The target is Ribonuclease H: MSASDNSISLPTTYTDYSIYTDGACSGNPGPGGWGAVILYWHGNSVNHRLYEFGGQPVTTNNRMELAAAINGISVLKASDGFDPALPIKLYSDSQYLILGMSGRLTKWKADGWRTSAKQPVKNREIWEKLCEVAQGLNIDWQWVKAHSGNPLNERADALANEGMTPFRLSAAA

The starting design is a 69-residue minibinder: MAEFKESPDYLEYELRVPEGKYYISVYVDEDGATVRVERSTKDPELEDRVLKLAIKIMRKVLEKFRKKR

The two are predicted to dock like this:
């Protein structure tokens, strides 16, 4: 290739993204935490990593699973050089999250956020936030078996528990 | 008349090491805490140490913000 072209824009440094999420809660309701590990890929190499985690004094496990996804996606979107056209794989051991995003959400919206039993859908406001942050993104929602030895899922789980810990200790005192 | 709660405690921390920079931010309010650690290293032991530091910082900021009854 001998041609020179001074108009070439610089290529992106990323080809795709991965987000590993987990939620934790002691009690229902009770103190809880969430964790997210965000990987920025260039081909088969991770060029950048971001960890985010947190906790709340009174929550539920399902709310923390949704929070992990919301925060993981939000921080990815805010990253320098984020390209919304690139594929994102989001991994969770929460069937609640995965089934919600893979089918139930469409039905809930069509039914005015009511279940087939005509009851209000729980956590509607959090689901709406998740829809908002995920809008326009190329997300592949991947279920993973809990505690199956995947190091990144284990990292997200550890972060969720660390985020929960100060609130669990305060509640016990 | 407007009611305002105290602004949340927020701390940003830059850690410089030969392998680069780590950025730690901690945000705390009455509803909870959020911690972010950006830029990892290829050295997994250093990464674990940075995460442990971030957790320690979160606990200290929480203690200052949220007092026990």
């Amino acid at each position: 290739m001998s041609a020179s072209d001074n108009s070439i824009s610089l290529p992106t440094t990323y080809t795709d993204y991965s987000i590993y999420t987990d939620g934790a809660c002691s009690g229902n309701p009770g103190p809880g935490g969430w964790g997210a590990v965000i990987l920025y890929w260039h081909g088969n190499s991770v060029n950048h990593r971001l960890y985010e985690f947190g906790g709340q004094p009174v929550t539920t496990n399902n709310r923390m699973e949704l929070a992990a996804a919301i925060n993981g996606i939000s921080v990815l979107k805010a990253s320098d050089g984020f390209d919304p056209a690139l594929p994102i794989k989001l991994y969770s051991d929460s069937q609640y999250l995965i089934l919600g995003m893979s089918g139930r959400l469409t039905k809930w919206k069509a039914d005015g956020w009511r279940t087939s039993a005509k009851q209000p859908v729980k956590n509607r406001e959090i689901w709406e936030k998740l829809c908002e942050v995920a809008q326009g993104l190329n997300i592949d929602w991947q279920w993973v078996k809990a505690h199956s030895g995947n190091p990144l899922n284990e990292r997200a789980d550890a972060l969720a528990n660390e985020g929960m810990t100060p609130f669990r200790l305060s509640a016990a005192a | 008349m407007a009611e305002f709660k105290e602004s949340p405690d927020y701390l940003e921390y830059e850690l410089r090491v030969p392998e680069g920079k780590y950025y730690i931010s901690v945000y705390v309010d009455e509803d909870g805490a959020t911690v972010r650690v950006e830029r990892s290293t290829k050295d997994p032991e250093l990464e674990d140490r940075v995460l442990k530091l971030a957790i320690k910082i979160m606990r200290k900021v929480l203690e200052k913000f949220r007092k026990k009854r």

The site centers on a target β-strand that includes His48 through Gly55. The binder's third strand lies alongside it, making backbone hydrogen bonds to target Arg49, Tyr51, Phe53 and Gly55. The binder's first helix covers the rings of target Tyr51 and Phe53 and reaches a helical stretch of the target from Arg155 to Phe167.

All structures and binding effects here are computed, not measured. Each variant is made from the best design so far and compared with it.

## Variant 1: R66M

Binder Arg66, near the end of the helix, only grazes target Phe167. With methionine there, predicted binding is about the same. Met66 finds no lasting partner, so a marginal contact seems to cost little when lost. Arginine stays.

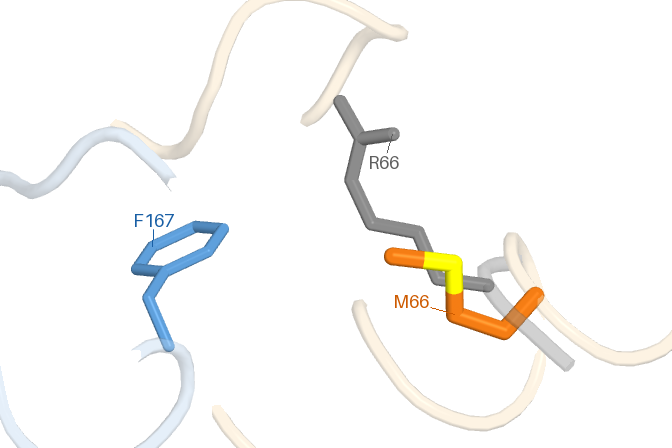
R66M beside target Phe167, with the old side chain in gray, the new one in orange and target residues in blue. Only one of the repeated predictions is pictured each time, with dashes for its possible hydrogen bonds; the text follows the consensus of the predictions, so the two can differ.

## Variant 2: V35Q

In the pairing strand, binder Val35 makes a backbone hydrogen bond with target Phe53 and rests against that residue. Glutamine is predicted to destabilize the complex severely. The variant has no reliably modelled binding position, so its contacts are unknown. Valine favors strands and suits an aromatic neighbor, advantages a flexible, polar glutamine probably gives up. The mutation is dropped.

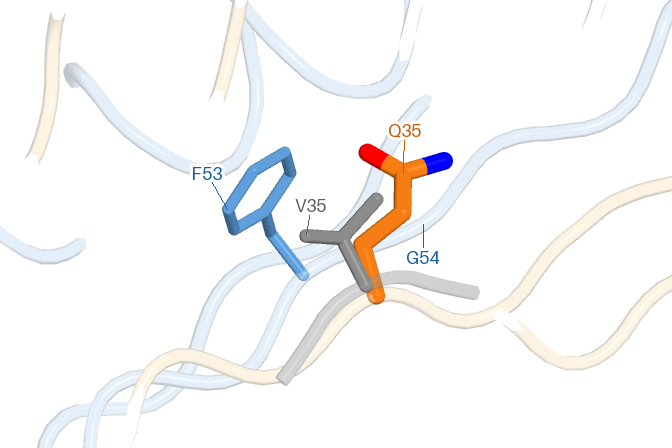
V35Q with target Phe53 and Gly54.

## Variant 3: S40K

Binder Ser40, in the loop after the strand, brushes target Arg49 and Tyr51. Changing it to lysine is computed to be roughly neutral. Lys40 leans on target His48, while binder Arg59 loses its salt bridge to target Glu162. These changes may offset each other, and serine remains.

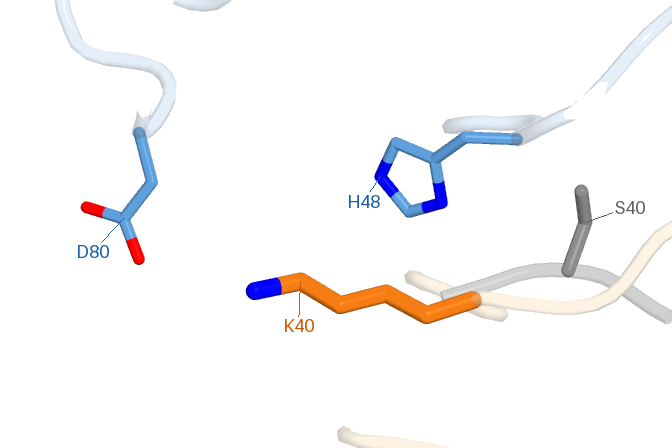
S40K with target His48 and Asp80, the old binder overlaid on the new pose.

## Variant 4: I55N

From the binder helix, Ile55 presses against target Phe53 and Glu162. The asparagine variant is predicted to bind more weakly. Asn55 hydrogen-bonds to Glu162 but no longer covers Phe53. Binder Ser40 gains contact with target Tyr51 as binder Val37 loses it, and the salt bridge from binder Arg59 disappears. New hydrogen bonds apparently cannot replace nonpolar packing here, so Ile55 stays.

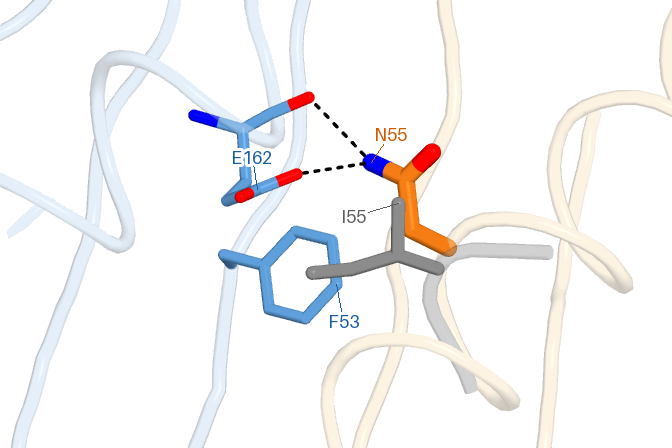
I55N with target Phe53 and Glu162.

## Variant 5: G32L

Binder Gly32, early in the pairing strand, has only glancing contact with target Gly55, Gln56 and Phe167. With leucine, the modelled interface deteriorates sharply. Leu32 lies against Gln56, which does not explain the loss. The position may need glycine's small size or backbone freedom, and glycine is retained.

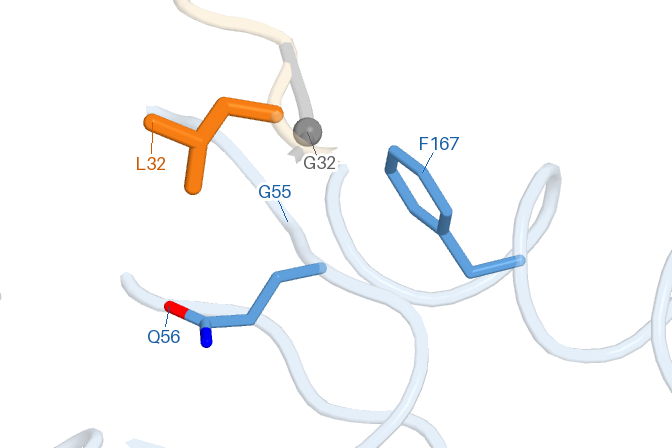
G32L with target Gly55, Gln56 and Phe167.

## Variant 6: R39S

At the strand's other end, binder Arg39 rests on target His48 and pairs its backbone with target Arg49. Serine is predicted to stabilize the complex. Ser39 preserves the pairing and makes a backbone hydrogen bond to His48. The likely benefit is the removal of a bulky, positive side chain beside the positive Arg49. R39S is carried forward.

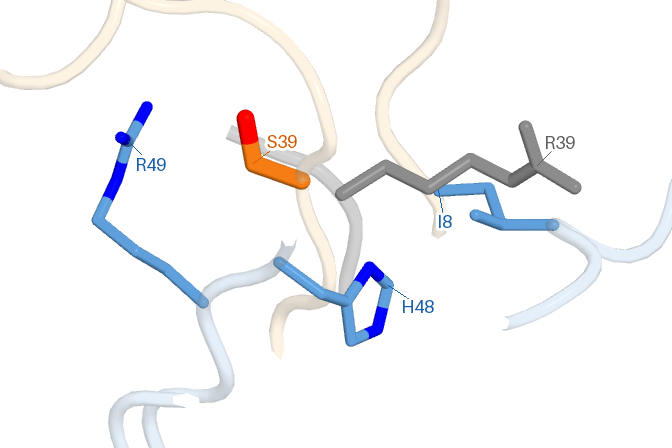
R39S with target Ile8, His48 and Arg49.

## Variant 7: D48E

Binder Asp48, in the helix, forms a salt bridge with target Arg155. Lengthening it to glutamate leaves predicted binding essentially unchanged. Glu48 makes the same bridge, and binder Ser39 adds a hydrogen bond to target Arg49. The flexible Arg155 seems able to meet either acid. The design keeps Asp48.

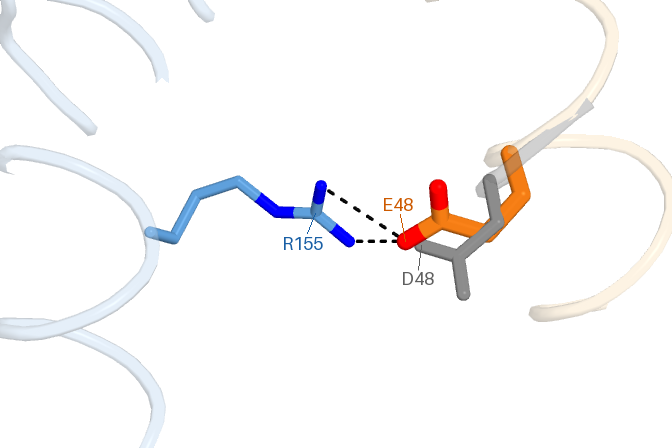
D48E with target Arg155.

## Variant 8: E47D

Binder Glu47, also in the helix, lies against target Tyr51 and hydrogen-bonds to it. With aspartate, the binder is predicted to bind much more tightly. Asp47 keeps both contacts and adds a salt bridge to target Arg49. Binder Ser39 and Thr41 also gain hydrogen bonds to that arginine, and binder Leu51 reaches target Leu159.

The charge is unchanged, so geometry is the likely cause: one less methylene may place the carboxylate where it holds Arg49 among several polar partners. E47D joins R39S in the best design so far.

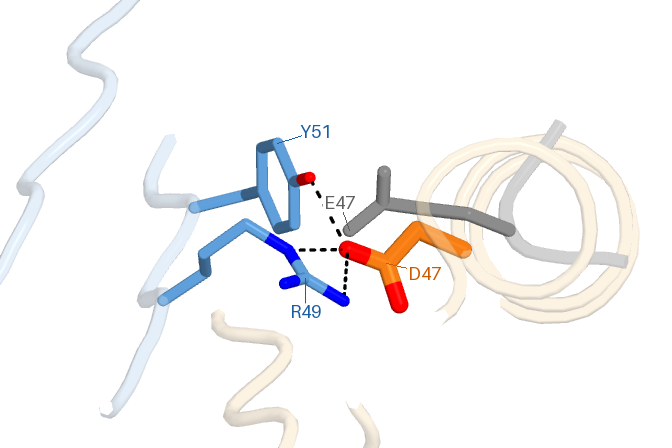
E47D with target Arg49 and Tyr51.

## Variant 9: S40R

Binder Ser40 now makes only faint contact with target His48. Arginine here has little computed effect. It settles against His48, and binder Ser39 and Pro44 pack against target Arg49, but Ser39 loses its backbone hydrogen bond to His48. As with lysine, a long basic side chain seems to offer no net gain, and it is not adopted.

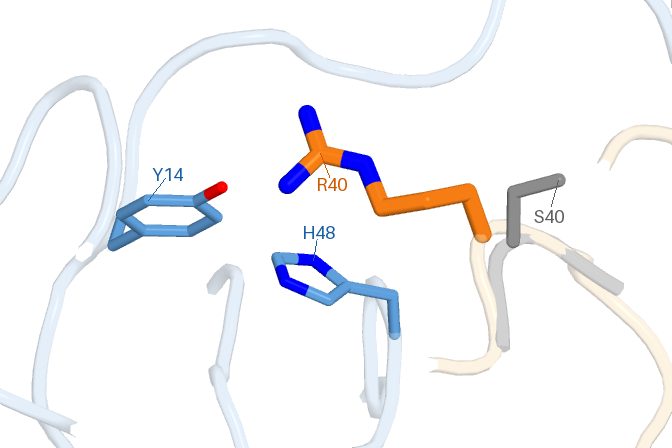
S40R with target Tyr14 and His48.

## Variant 10: S39F

Binder Ser39 hydrogen-bonds to target Arg49, in addition to its backbone bonds with target His48 and Arg49. Phenylalanine is computed to be unfavorable. The backbone bonds survive and the ring contacts target Arg49 and Tyr51, but serine's extra hydrogen bond is gone. Binder Arg36, Val37 and Leu51 each lose some packing, suggesting that the bulk disturbs the surrounding fit. Ser39 stays.

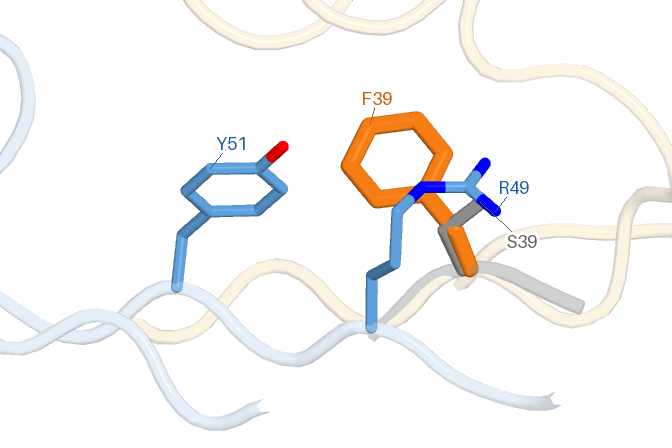
S39F with target Arg49 and Tyr51.

## Variant 11: R36K

From the strand, binder Arg36 stretches across target Leu50, Glu52 and Val75, forming a salt bridge with Glu52. The lysine variant is predicted to bind about as well. Lys36 retains only the Leu50 contact, while at target Arg49, binder Pro44 gains packing and Ser39 loses a hydrogen bond. The Glu52 bridge appears dispensable, though Arg36 is kept.

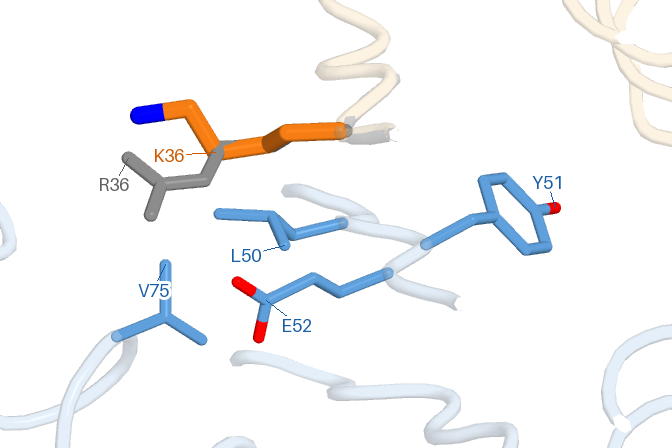
R36K with target Leu50, Tyr51, Glu52 and Val75.

## Variant 12: R66E

In the best design so far, binder Arg66 hydrogen-bonds to target Ser170 and the backbone of target Pro166. Reversing its charge hardly alters predicted binding. Glu66 loses both bonds and merely skims Ser170. These peripheral bonds probably add little because water can replace them. The mutation is left behind.

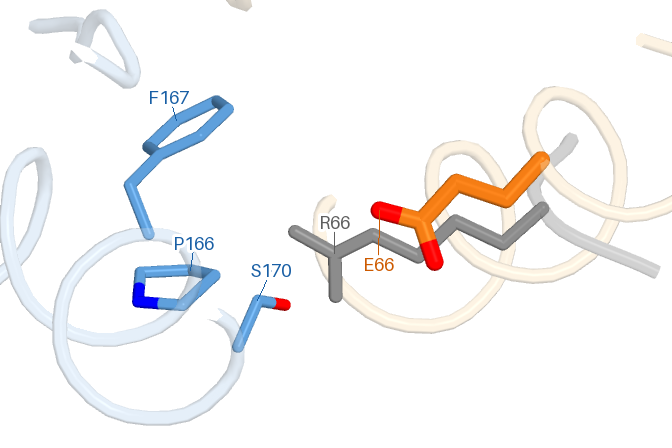
R66E with target Pro166, Phe167 and Ser170.

## Variant 13: L51I

Binder Leu51, in the helix, nestles against target Tyr51 and Leu159. With isoleucine, the modelled interface holds steady. Ile51 keeps both partners and also touches target Phe53. This nonpolar patch seems to accept either shape, and leucine remains.

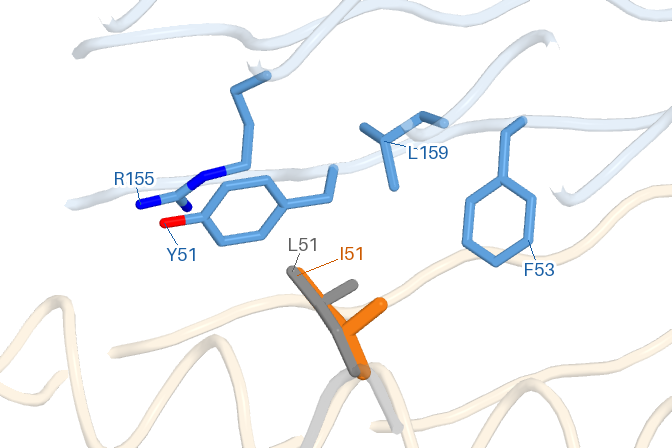
L51I with target Tyr51, Phe53, Arg155 and Leu159.

## Variant 14: T34P

Binder Thr34 sits within the pairing strand, against target Trp34 and Glu52. Proline is computed to be highly unfavorable, and no dependable binding arrangement emerges. It lacks a backbone NH and restricts backbone angles, so it plausibly distorts the strand that aligns the two proteins. Threonine stays.

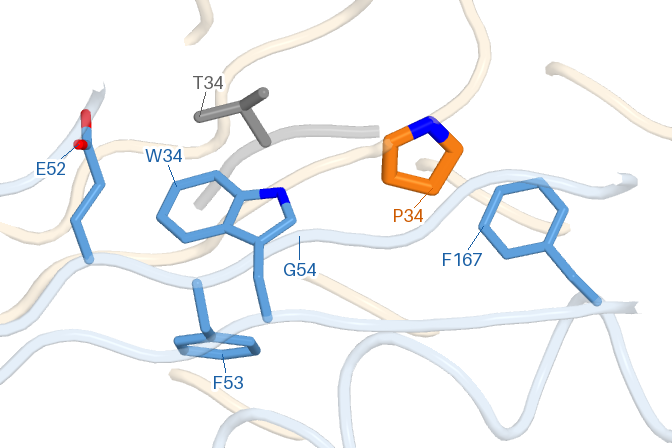
T34P overlaid on the earlier design's pose, with target Trp34, Glu52, Phe53, Gly54 and Phe167.

## Variant 15: E38D

Binder Glu38, in the strand, rests on target Leu50. Shortening it to aspartate makes no clear difference to predicted stability of the complex. Asp38 keeps that contact and hydrogen-bonds to target His48. At target Arg49, binder Pro44 gains packing while Ser39 and Thr41 lose hydrogen bonds. The trade looks even, and Glu38 is retained.

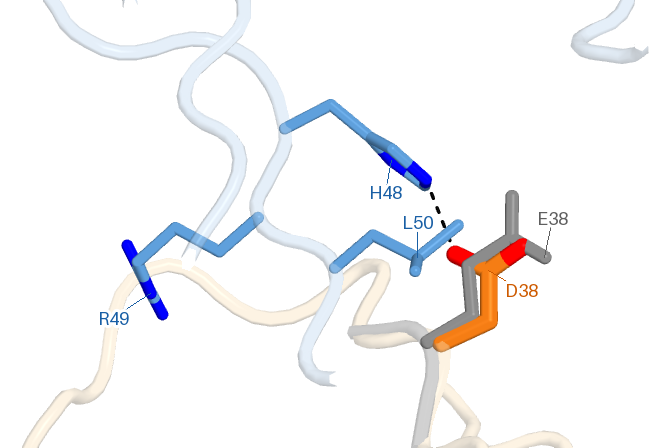
E38D with target His48, Arg49 and Leu50.

## Variant 16: D47Y

Binder Asp47 forms a salt bridge with target Arg49, and both touches and hydrogen-bonds to target Tyr51. The tyrosine variant is predicted to bind far more weakly. Tyr47 contacts both residues and bonds to the Arg49 backbone, but the salt bridge and the Tyr51 hydrogen bond vanish. Binder Ser39 loses a bond to Arg49, and binder Arg36 and Val37 lose packing.

New hydrogen bonds from binder Ser40 and Lys42 to target His48 and Val46, respectively, do not compensate. The position seems to need a compact negative charge, and Asp47 stays.

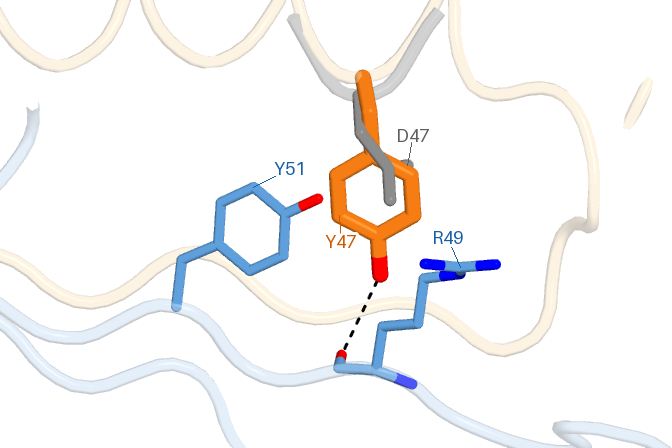
D47Y with target Arg49 and Tyr51.

## Variant 17: S39R

This mutation restores the original arginine in place of binder Ser39, which hydrogen-bonds to target His48 and Arg49. The modelled interface deteriorates. Arg39 keeps the backbone bonds but brings its positive charge against Arg49. Binder Thr41 loses its bonds to that residue, and binder Arg36 loses packing against target Glu52. Repulsion probably contributes, and the phenylalanine result suggests that size does too. Serine is kept.

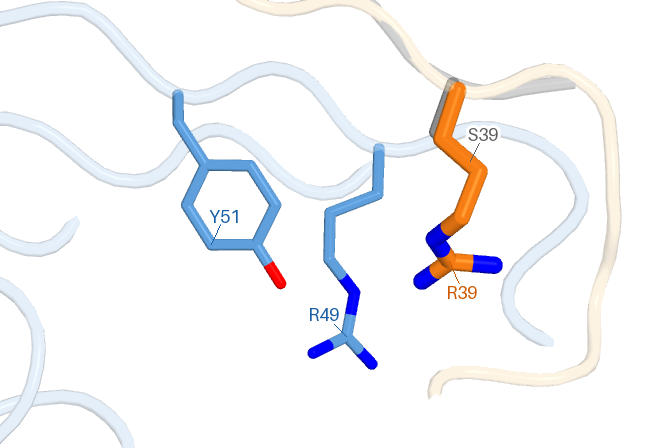
S39R with target Arg49 and Tyr51.

## Variant 18: A33V

Binder Ala33 pairs its backbone with target Gly55 and touches target Phe167. Valine is computed to be about neutral. It preserves both contacts and adds one with target Gly54, while binder Leu51 loses touch with target Leu159. There seems to be room for a slightly larger side chain but no net benefit, so alanine remains.

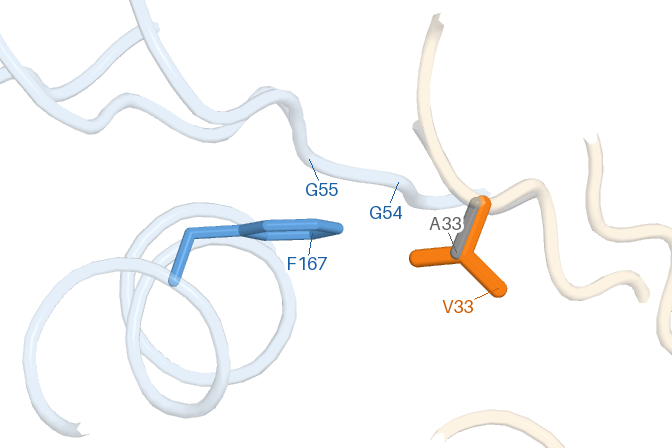
A33V with target Gly54, Gly55 and Phe167.

## The final design

The best design overall is R39S+E47D, predicted to bind much more tightly than the start: MAEFKESPDYLEYELRVPEGKYYISVYVDEDGATVRVESSTKDPELDDRVLKLAIKIMRKVLEKFRKKR

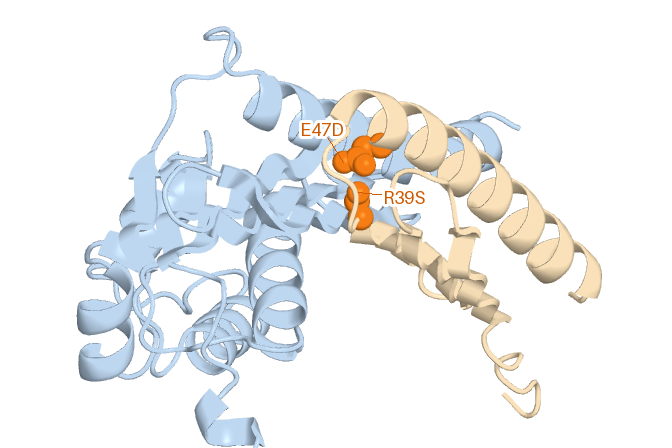
The whole final complex, with the target in pale blue, the binder in pale orange and the R39S+E47D side chains as orange spheres.

## What this target wants

The predictions favor an intact binder strand, with positions 33, 35, 37 and 39 pairing with target Gly55, Phe53, Tyr51 and Arg49. Alanine or valine serves at 33, but leucine for Gly32, proline for Thr34 and glutamine for Val35 each carry a large computed penalty.

They also favor a nonpolar helix face, with binder Leu51, Ile55, Met58 and Leu62 covering target Tyr51, Phe53, Leu159, Pro166 and Phe167. Isoleucine is tolerated at binder position 51, whereas polar asparagine is disfavored at 55. The substitutions tried at binder positions 36, 38, 40, 48 and 66 matter little.

The predicted gains center on target Arg49. It is best served by a short acid at binder position 47 and a small polar side chain at 39, with binder Thr41 adding hydrogen bonds. The choices to avoid there are an aromatic ring at either position and a long, positive side chain at 39.